Nanobody edits against a Tetrasphaera 4-phosphopantetheinyl transferase

The target was 4-phosphopantetheinyl transferase from Tetrasphaera, possibly just one domain of it: MRIVVLGATPQGSGVALVRDALASPVARVTRLCPRCGSSRHGPVIATGVTPRHWVSVSHSPQATVVVLDTAGPVGVDIEPLDRADAAVLGQWTATEAALKATGRGLADDPDSVRLLEGDWAGDCLLEVPGPATPYRVRVTRVDVAGHAARVAQLIPALGAGRHTPRSG

The starting nanobody, numbered sequentially along the chain: QVQLVESGGGLVQAEGSLRLSCLVSGDDISNYPAGWYRQAPGKQREFVARISSSGKTRYADSVRGRFTISKDNSKKTLYLQMGSLQPEDTAVYYCRLGTTPDYWGQGTQVTVSS

The two are predicted to dock like this:
């Protein structure tokens, strides 16, 4: 996982920022709305690069965070700590990051995200509703001056890569 | 004491528009992420739209493209502009501030006739 922390960036700069961070002449970076297929809105995606990269971008007026990973889907969210309680914004940013990592409209409701381990002020394991089984999402705190900031990583389904066959 | 009062609901014909308002007293709306929820008779309350403290928005799939959430910090007011209304949008609409803790309004009825 790569985390790039920047100062203020122009609105709509996410495509350019991801393209710069990938630094690959073959990468294609665009927006793609999962609902309508438009490139004029929706999350930033990167294709044409091997290994595959999952990306997420979050802006505030004073900072931008770009996250890239090759292990699976990711999400990031940042919010300024100017007036809101850090605990309120910790929960908000963790929830938003997790919903972005799952990429699902069905999991848009923040009340549907459950805390399994840890706490909202720090690193945690979250459960997000899925179509067949819940997603598990690991959320870590990111140090961004004057912000609540969280990165989410979607955890592969249970049993994958952990199980070794028993020998007699 | 934070209080939220919704207004702007009513009866409207299908394909019509309404603008809901949520006036916040007792604190500054800029201190909170905020959202709109709705509850139709016999159904669970469902998410409609939310806006972060920095102004980033998210919408339920059922309303995206038809509804717009916004806020005016100077007026301490959260808004929901609803367009292309359909009978299935009939519900009591609630505004919410915060997460934990959070604050809720008492709701405003929206009824969309066919």

All structures and binding effects here were computed rather than measured, so they may be mistaken.

1. The first mutant combined S52N, R58H and T100S, and predicted binding was much weaker than for the starting baseline. Binder S52 had hydrogen-bonded to target E79 and rested against W92, R58 had formed a salt bridge with target E96, and T100 had hydrogen-bonded to target Q91. The mutant could not be placed reliably, so there were no new contacts to read and no single edit to blame.

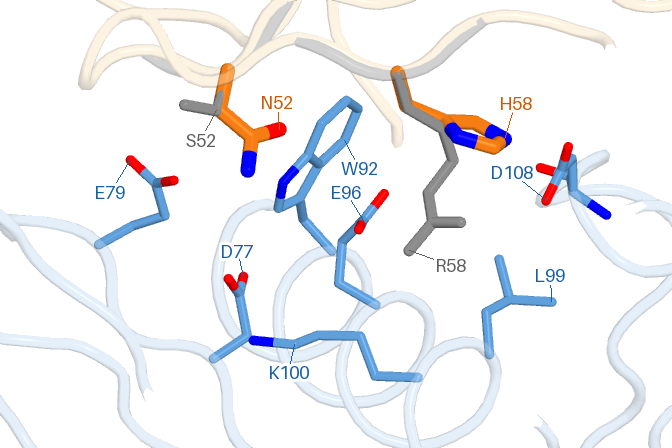
R58H and S52N laid onto the earlier pose near target E79, W92 and E96, with old side chains gray, new ones orange and target residues blue. Each close-up shows one of several predicted models, with close polar atoms joined by dashes; the discussion ignores those that don't recur across predictions.

2. T100W, in CDR3, was strongly disfavored by the calculation. The threonine's hydrogen bond to target Q91 disappeared, and the tryptophan only grazed V88 and Q91. Neighboring binder T99 also lost its packing on target V88, suggesting that the bulky ring disturbed the loop without finding a surface of its own.

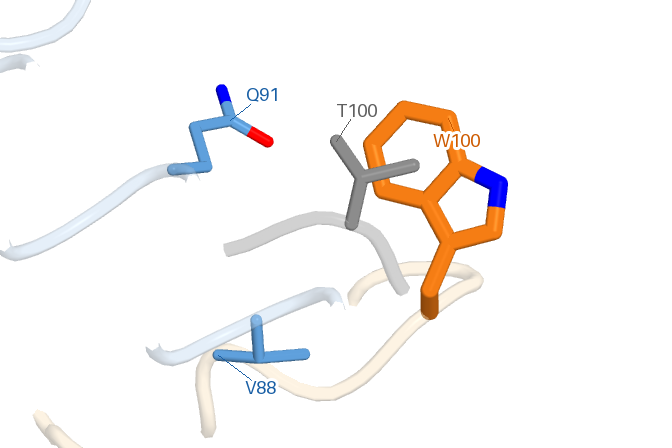
T100W beside target V88 and Q91.

3. I51L left predicted binding about the same, and the baseline stayed. Both isomers only brushed target W92, so this CDR2 position had little to gain or lose. Framework F47 lost its contact with target D108 at no evident cost.

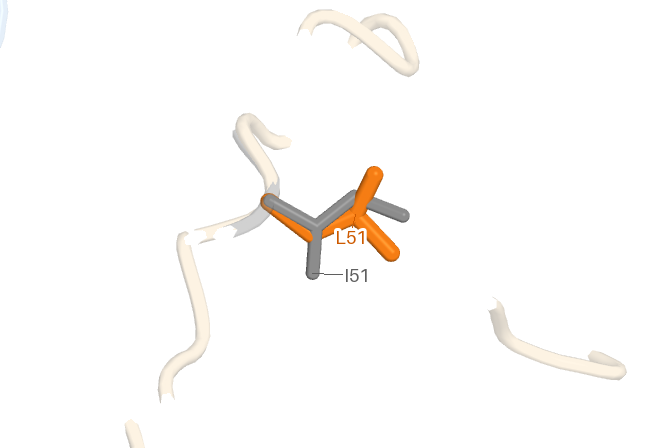
I51L, with no target residue close enough to draw.

4. With P33A, S53K and G98S together, predicted binding was far weaker. Binder A33 kept the proline's contact with target W92 but not with V88. K53 lay against target L89, giving up the serine's hydrogen bond to E79, while S98 made only glancing contacts. Trading a hydrogen bond for a charge beside a leucine looked unhelpful, but the edits were not separated.

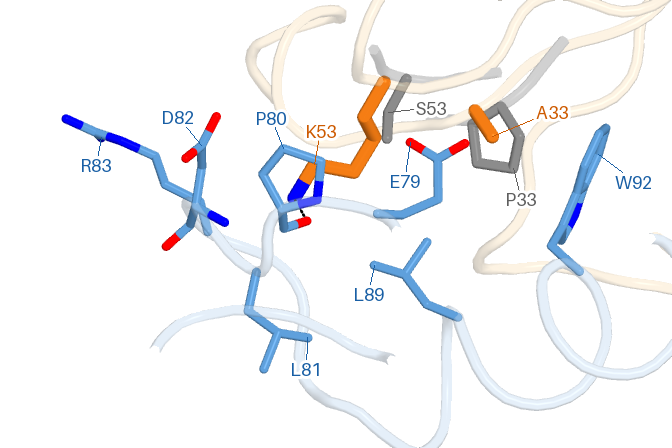
S53K and P33A with target E79, L89 and W92.

5. The calculation strongly disfavored P33F. The CDR1 proline had sat against target V88 and W92, whereas phenylalanine met Q91 and W92 in a shifted pose. Binder S54 came off target P80, and T99 came off target V88. The aromatic ring was probably too large to fit without moving the nanobody.

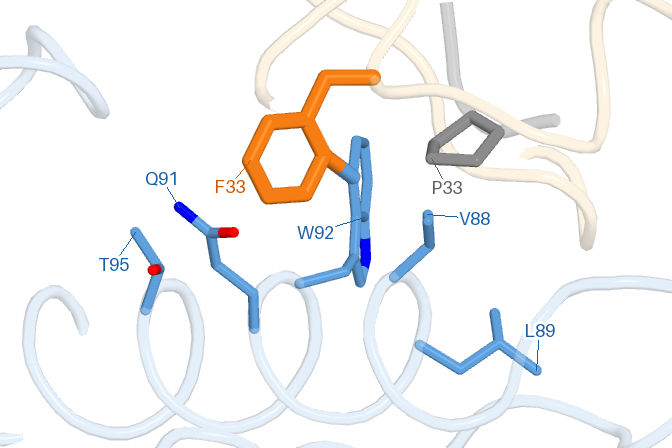
P33F among target V88, Q91 and W92.

6. N31R gave stronger predicted binding and became the baseline. The CDR1 asparagine had simply packed against target R83. Arginine kept that contact and added a hydrogen bond to the R83 backbone, so its longer reach may have outweighed the cost of bringing two positive charges together.

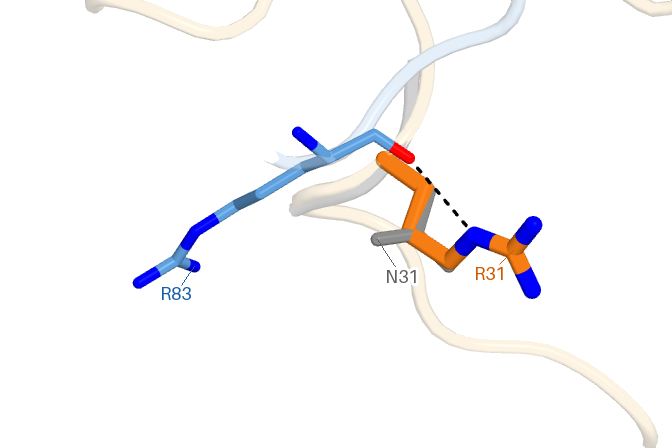
N31R next to target R83.

7. Predicted binding was weaker with R50E. The CDR2 arginine had lain against target W92 and P110 and formed a salt bridge with E96. Glutamate kept the W92 contact but placed a negative charge near E96, likely turning attraction into repulsion. Binder Y37 also lost a hydrogen bond to target D111, and R58 lost its contact with target L99.

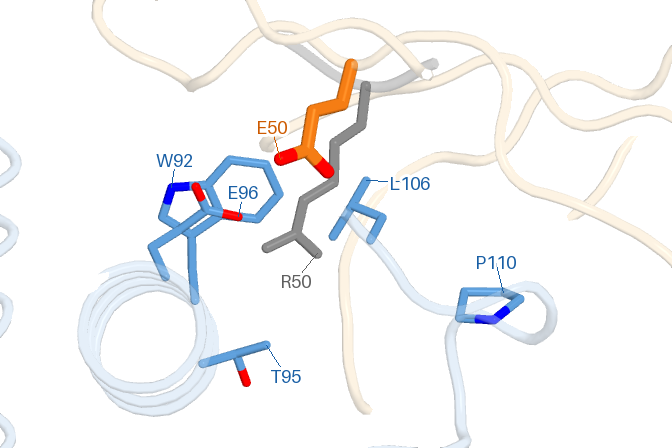
R50E with target W92, E96 and P110.

8. S54P was heavily disfavored by the calculation. Binder S54 had hydrogen-bonded to target E79 through both backbone and side chain while touching P80. No dependable pose emerged for the mutant. Proline has neither a backbone NH nor a hydroxyl to donate, and it may also have distorted the CDR2 turn.

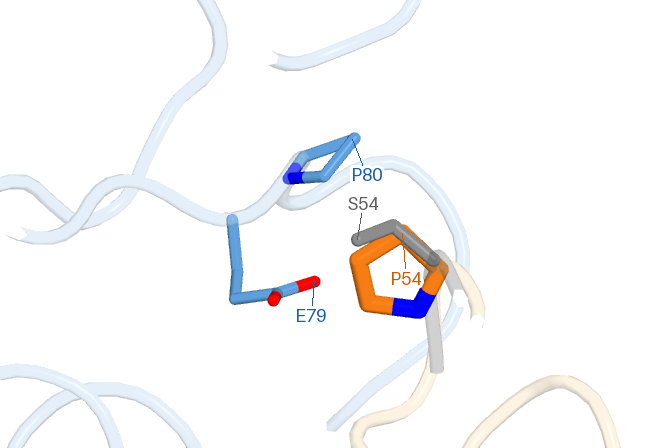
S54P laid onto the earlier pose beside target E79 and P80.

9. For S54F, predicted binding was weaker. Phenylalanine spread over target H59, S60, P61, E79 and P80, but both of the serine's hydrogen bonds were gone. Binder K56 also swapped its bond to the target H59 backbone for one to S58. The wider contact apparently could not replace the polar bonds to E79.

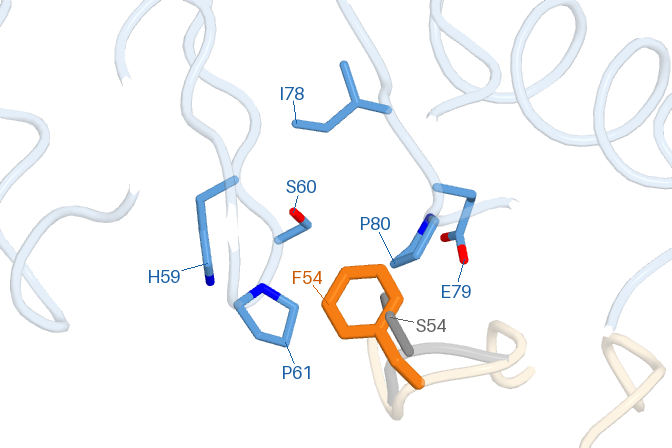
S54F against target H59, S60, P61, E79 and P80.

10. S30G made no appreciable difference to predicted binding and was not kept. The CDR1 serine had scarcely reached target R83, and glycine made no lasting contact, as suits a peripheral position. Binder R58 gained a hydrogen bond to the target G105 backbone without any net benefit.

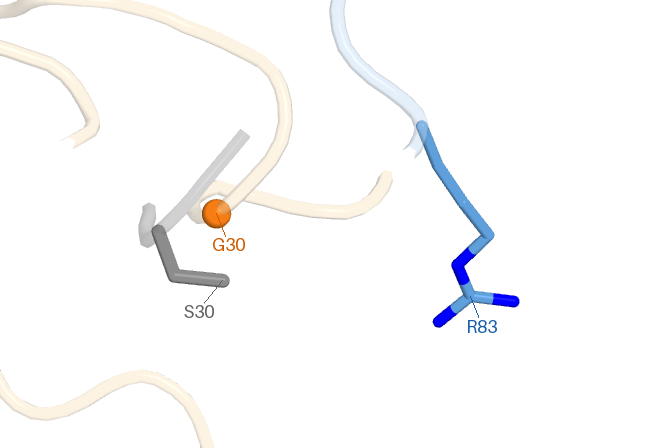
S30G near target R83.

11. The calculation disfavored R58F. The arginine had paired with target E96 and packed against L99, while phenylalanine turned to W92 and L106. Binder R50 and K56 picked up hydrogen bonds to the target L106 backbone and S58, respectively, and Y37 lost its bond to target D111. The missing salt bridge was the likeliest cost, since a neutral ring cannot balance a carboxylate.

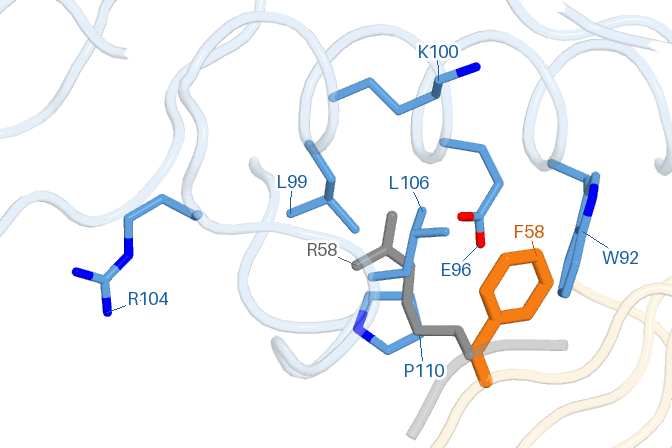
R58F with target W92, E96, L99 and L106.

12. Combining P33Y, S53R and K56R made predicted binding much weaker. The edits replaced a proline on target V88 and W92, a serine bonded to E79, and a lysine that held E79 and the backbone of H59 and I78. All three side chains grew, so crowding was plausible, but without a trustworthy pose the cause stayed uncertain.

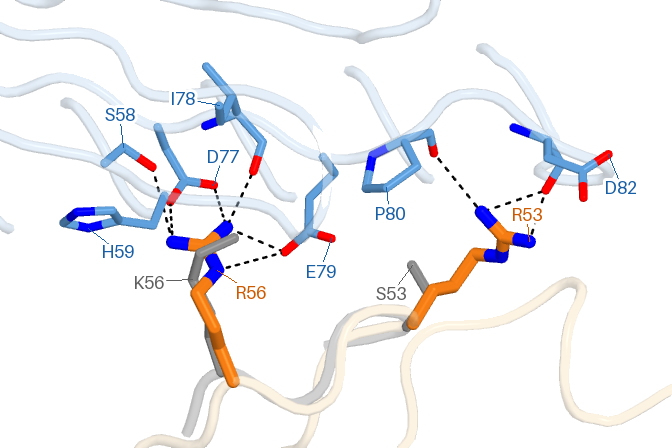
K56R and S53R near target H59, I78 and E79.

13. K56N was strongly disfavored by the calculation. The CDR2 lysine had formed a salt bridge with target E79 and hydrogen bonds to the H59 and I78 backbone. Asparagine only skimmed H59 and E79. Being shorter and neutral, it presumably lacked both the reach and the charge for this site.

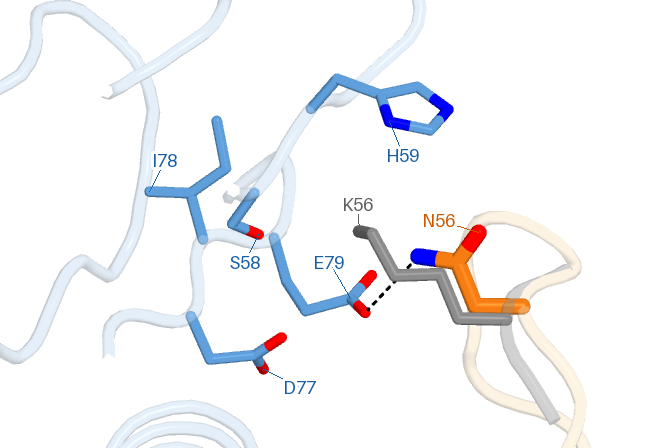
K56N with target H59, I78 and E79.

14. Predicted binding was stronger with G98S alone, which joined N31R in the baseline. The CDR3 glycine had lightly touched target V88, and serine lightly touched V88 and W92, while binder P33 lost its packing on target V88. These contacts did not explain the gain. The result did suggest that the other two edits had caused the loss in mutant 4.

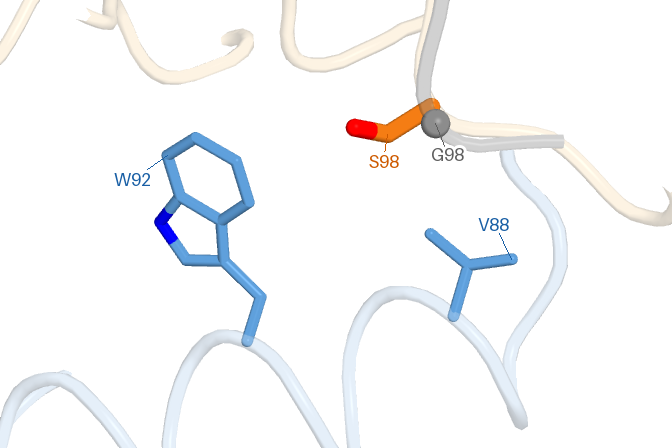
G98S beside target V88 and W92.

15. R31N, K56R and P101E together gave far weaker predicted binding. The nanobody adopted a different pose, with position 31 moving from target R83 to R35 and A107, and position 56 leaving target E79 for a salt bridge with D111. Binder P101 had made no steady contact, but E101 bonded to target H59, the S13 and G14 backbone, and the target's own R31. These new bonds came at the expense of the original arrangement, and no one edit could be singled out.

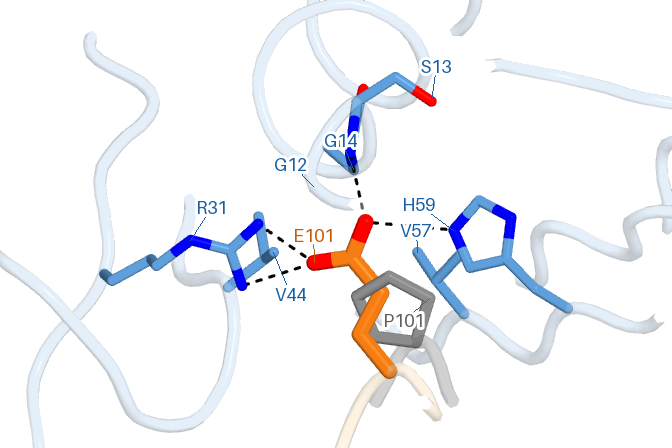
P101E with target S13, G14, R31 and H59, with the old binder laid onto the new pose.

16. The calculation favored R31Y, S98F and T100S together, and this mutant became the baseline. Binder R31 had by then been holding its charge close to target R83, whereas neutral Y31 packed on both D82 and R83. F98 settled against target W92, which serine had only brushed. S100 gave up a hydrogen bond that T100 had been making to target D85, and binder R58 gained contact with target P110. Less repulsion and better aromatic packing were plausible reasons, though the credit could not be divided.

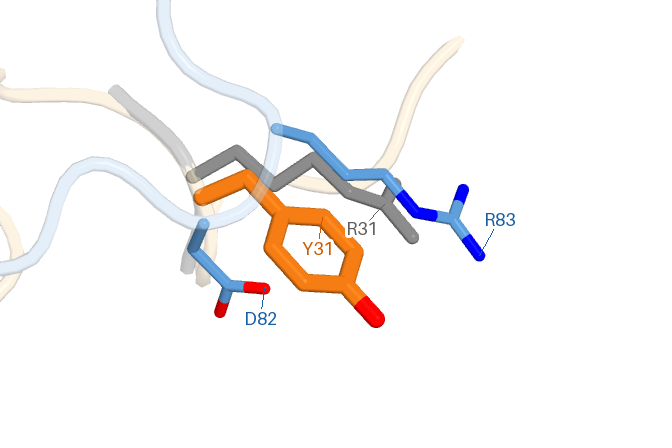
R31Y against target D82 and R83.

17. With Y32D, P33L and I51D, predicted binding was essentially unchanged, so the baseline stood. Binder L33 packed on target L89 and W92 as proline had, and position 51 still only grazed target W92. D32 gave up the tyrosine's contact with target A84 and sat near the like-charged D82. Binder Y31 came off target D82 and R83, but S30 reached R83, R58 gained a salt bridge with target D108, and S54 moved from target P80 to S60. Gains and losses may have canceled.

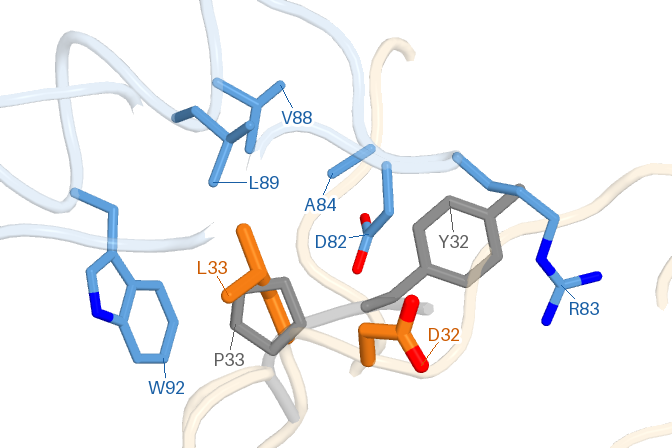
P33L and Y32D with target D82, A84, L89 and W92.

18. S52R made predicted binding much weaker. Arginine replaced the serine's hydrogen bond to target E79 with salt bridges to D77 and E79, and still touched W92. However, binder K56 lost its own salt bridge to E79, S54 came off target P80, and Y37 lost its packing on target D111. The long side chain probably competed with K56 and crowded an already well-satisfied site.

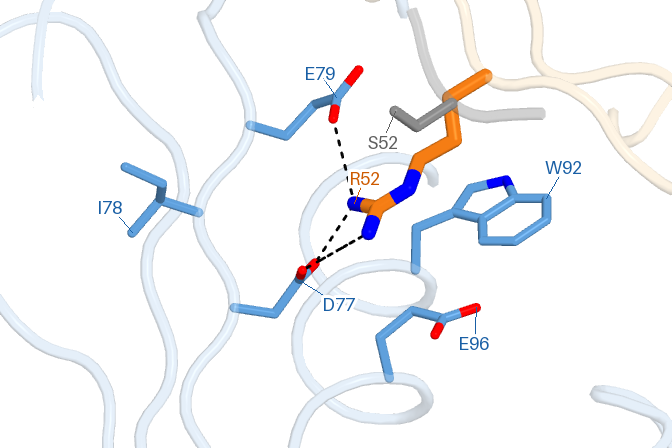
S52R with target D77, E79 and W92.

The best design overall was mutant 16, which differed from the start by N31Y, G98F and T100S. Its interface was modelled with confidence, and its predicted binding was far stronger than the start's: QVQLVESGGGLVQAEGSLRLSCLVSGDDISYYPAGWYRQAPGKQREFVARISSSGKTRYADSVRGRFTISKDNSKKTLYLQMGSLQPEDTAVYYCRLFTSPDYWGQGTQVTVSS

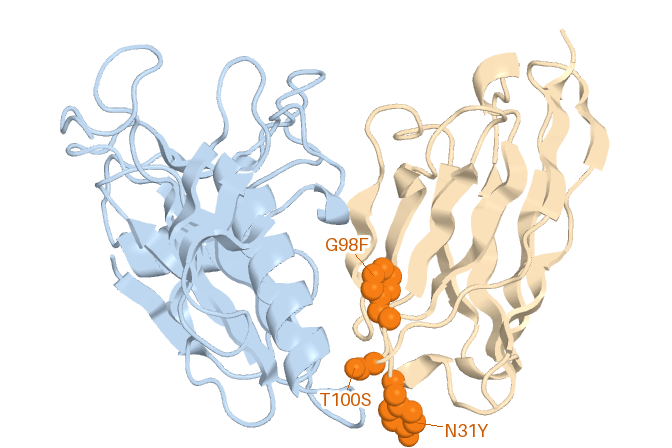
The whole final complex, with the target pale blue, the binder pale orange and the side chains that differ from the start as orange spheres.

For this target, the predictions favored a compact polar CDR2 around target E79, with serines at binder positions 52, 53 and 54 and lysine at 56. They also favored arginines at binder 50 and 58 facing target E96. Binder Y37 and R96 held target D111, and F47 lay against target D109 and P110, although those three binder residues were never varied.

The computed gains came in CDR1 and CDR3. The best combination put binder Y31 on target D82 and R83 and F98 on target W92, with a small serine at 100. Binder 33 suited proline and, in one combination, tolerated leucine, while positions 30 and 51 seemed to matter little. The predictions argued against aromatic bulk at binder 33 or 100, arginine at 52, proline or phenylalanine at 54, a short neutral residue at 56, and loss of the positive charge at 50 or 58.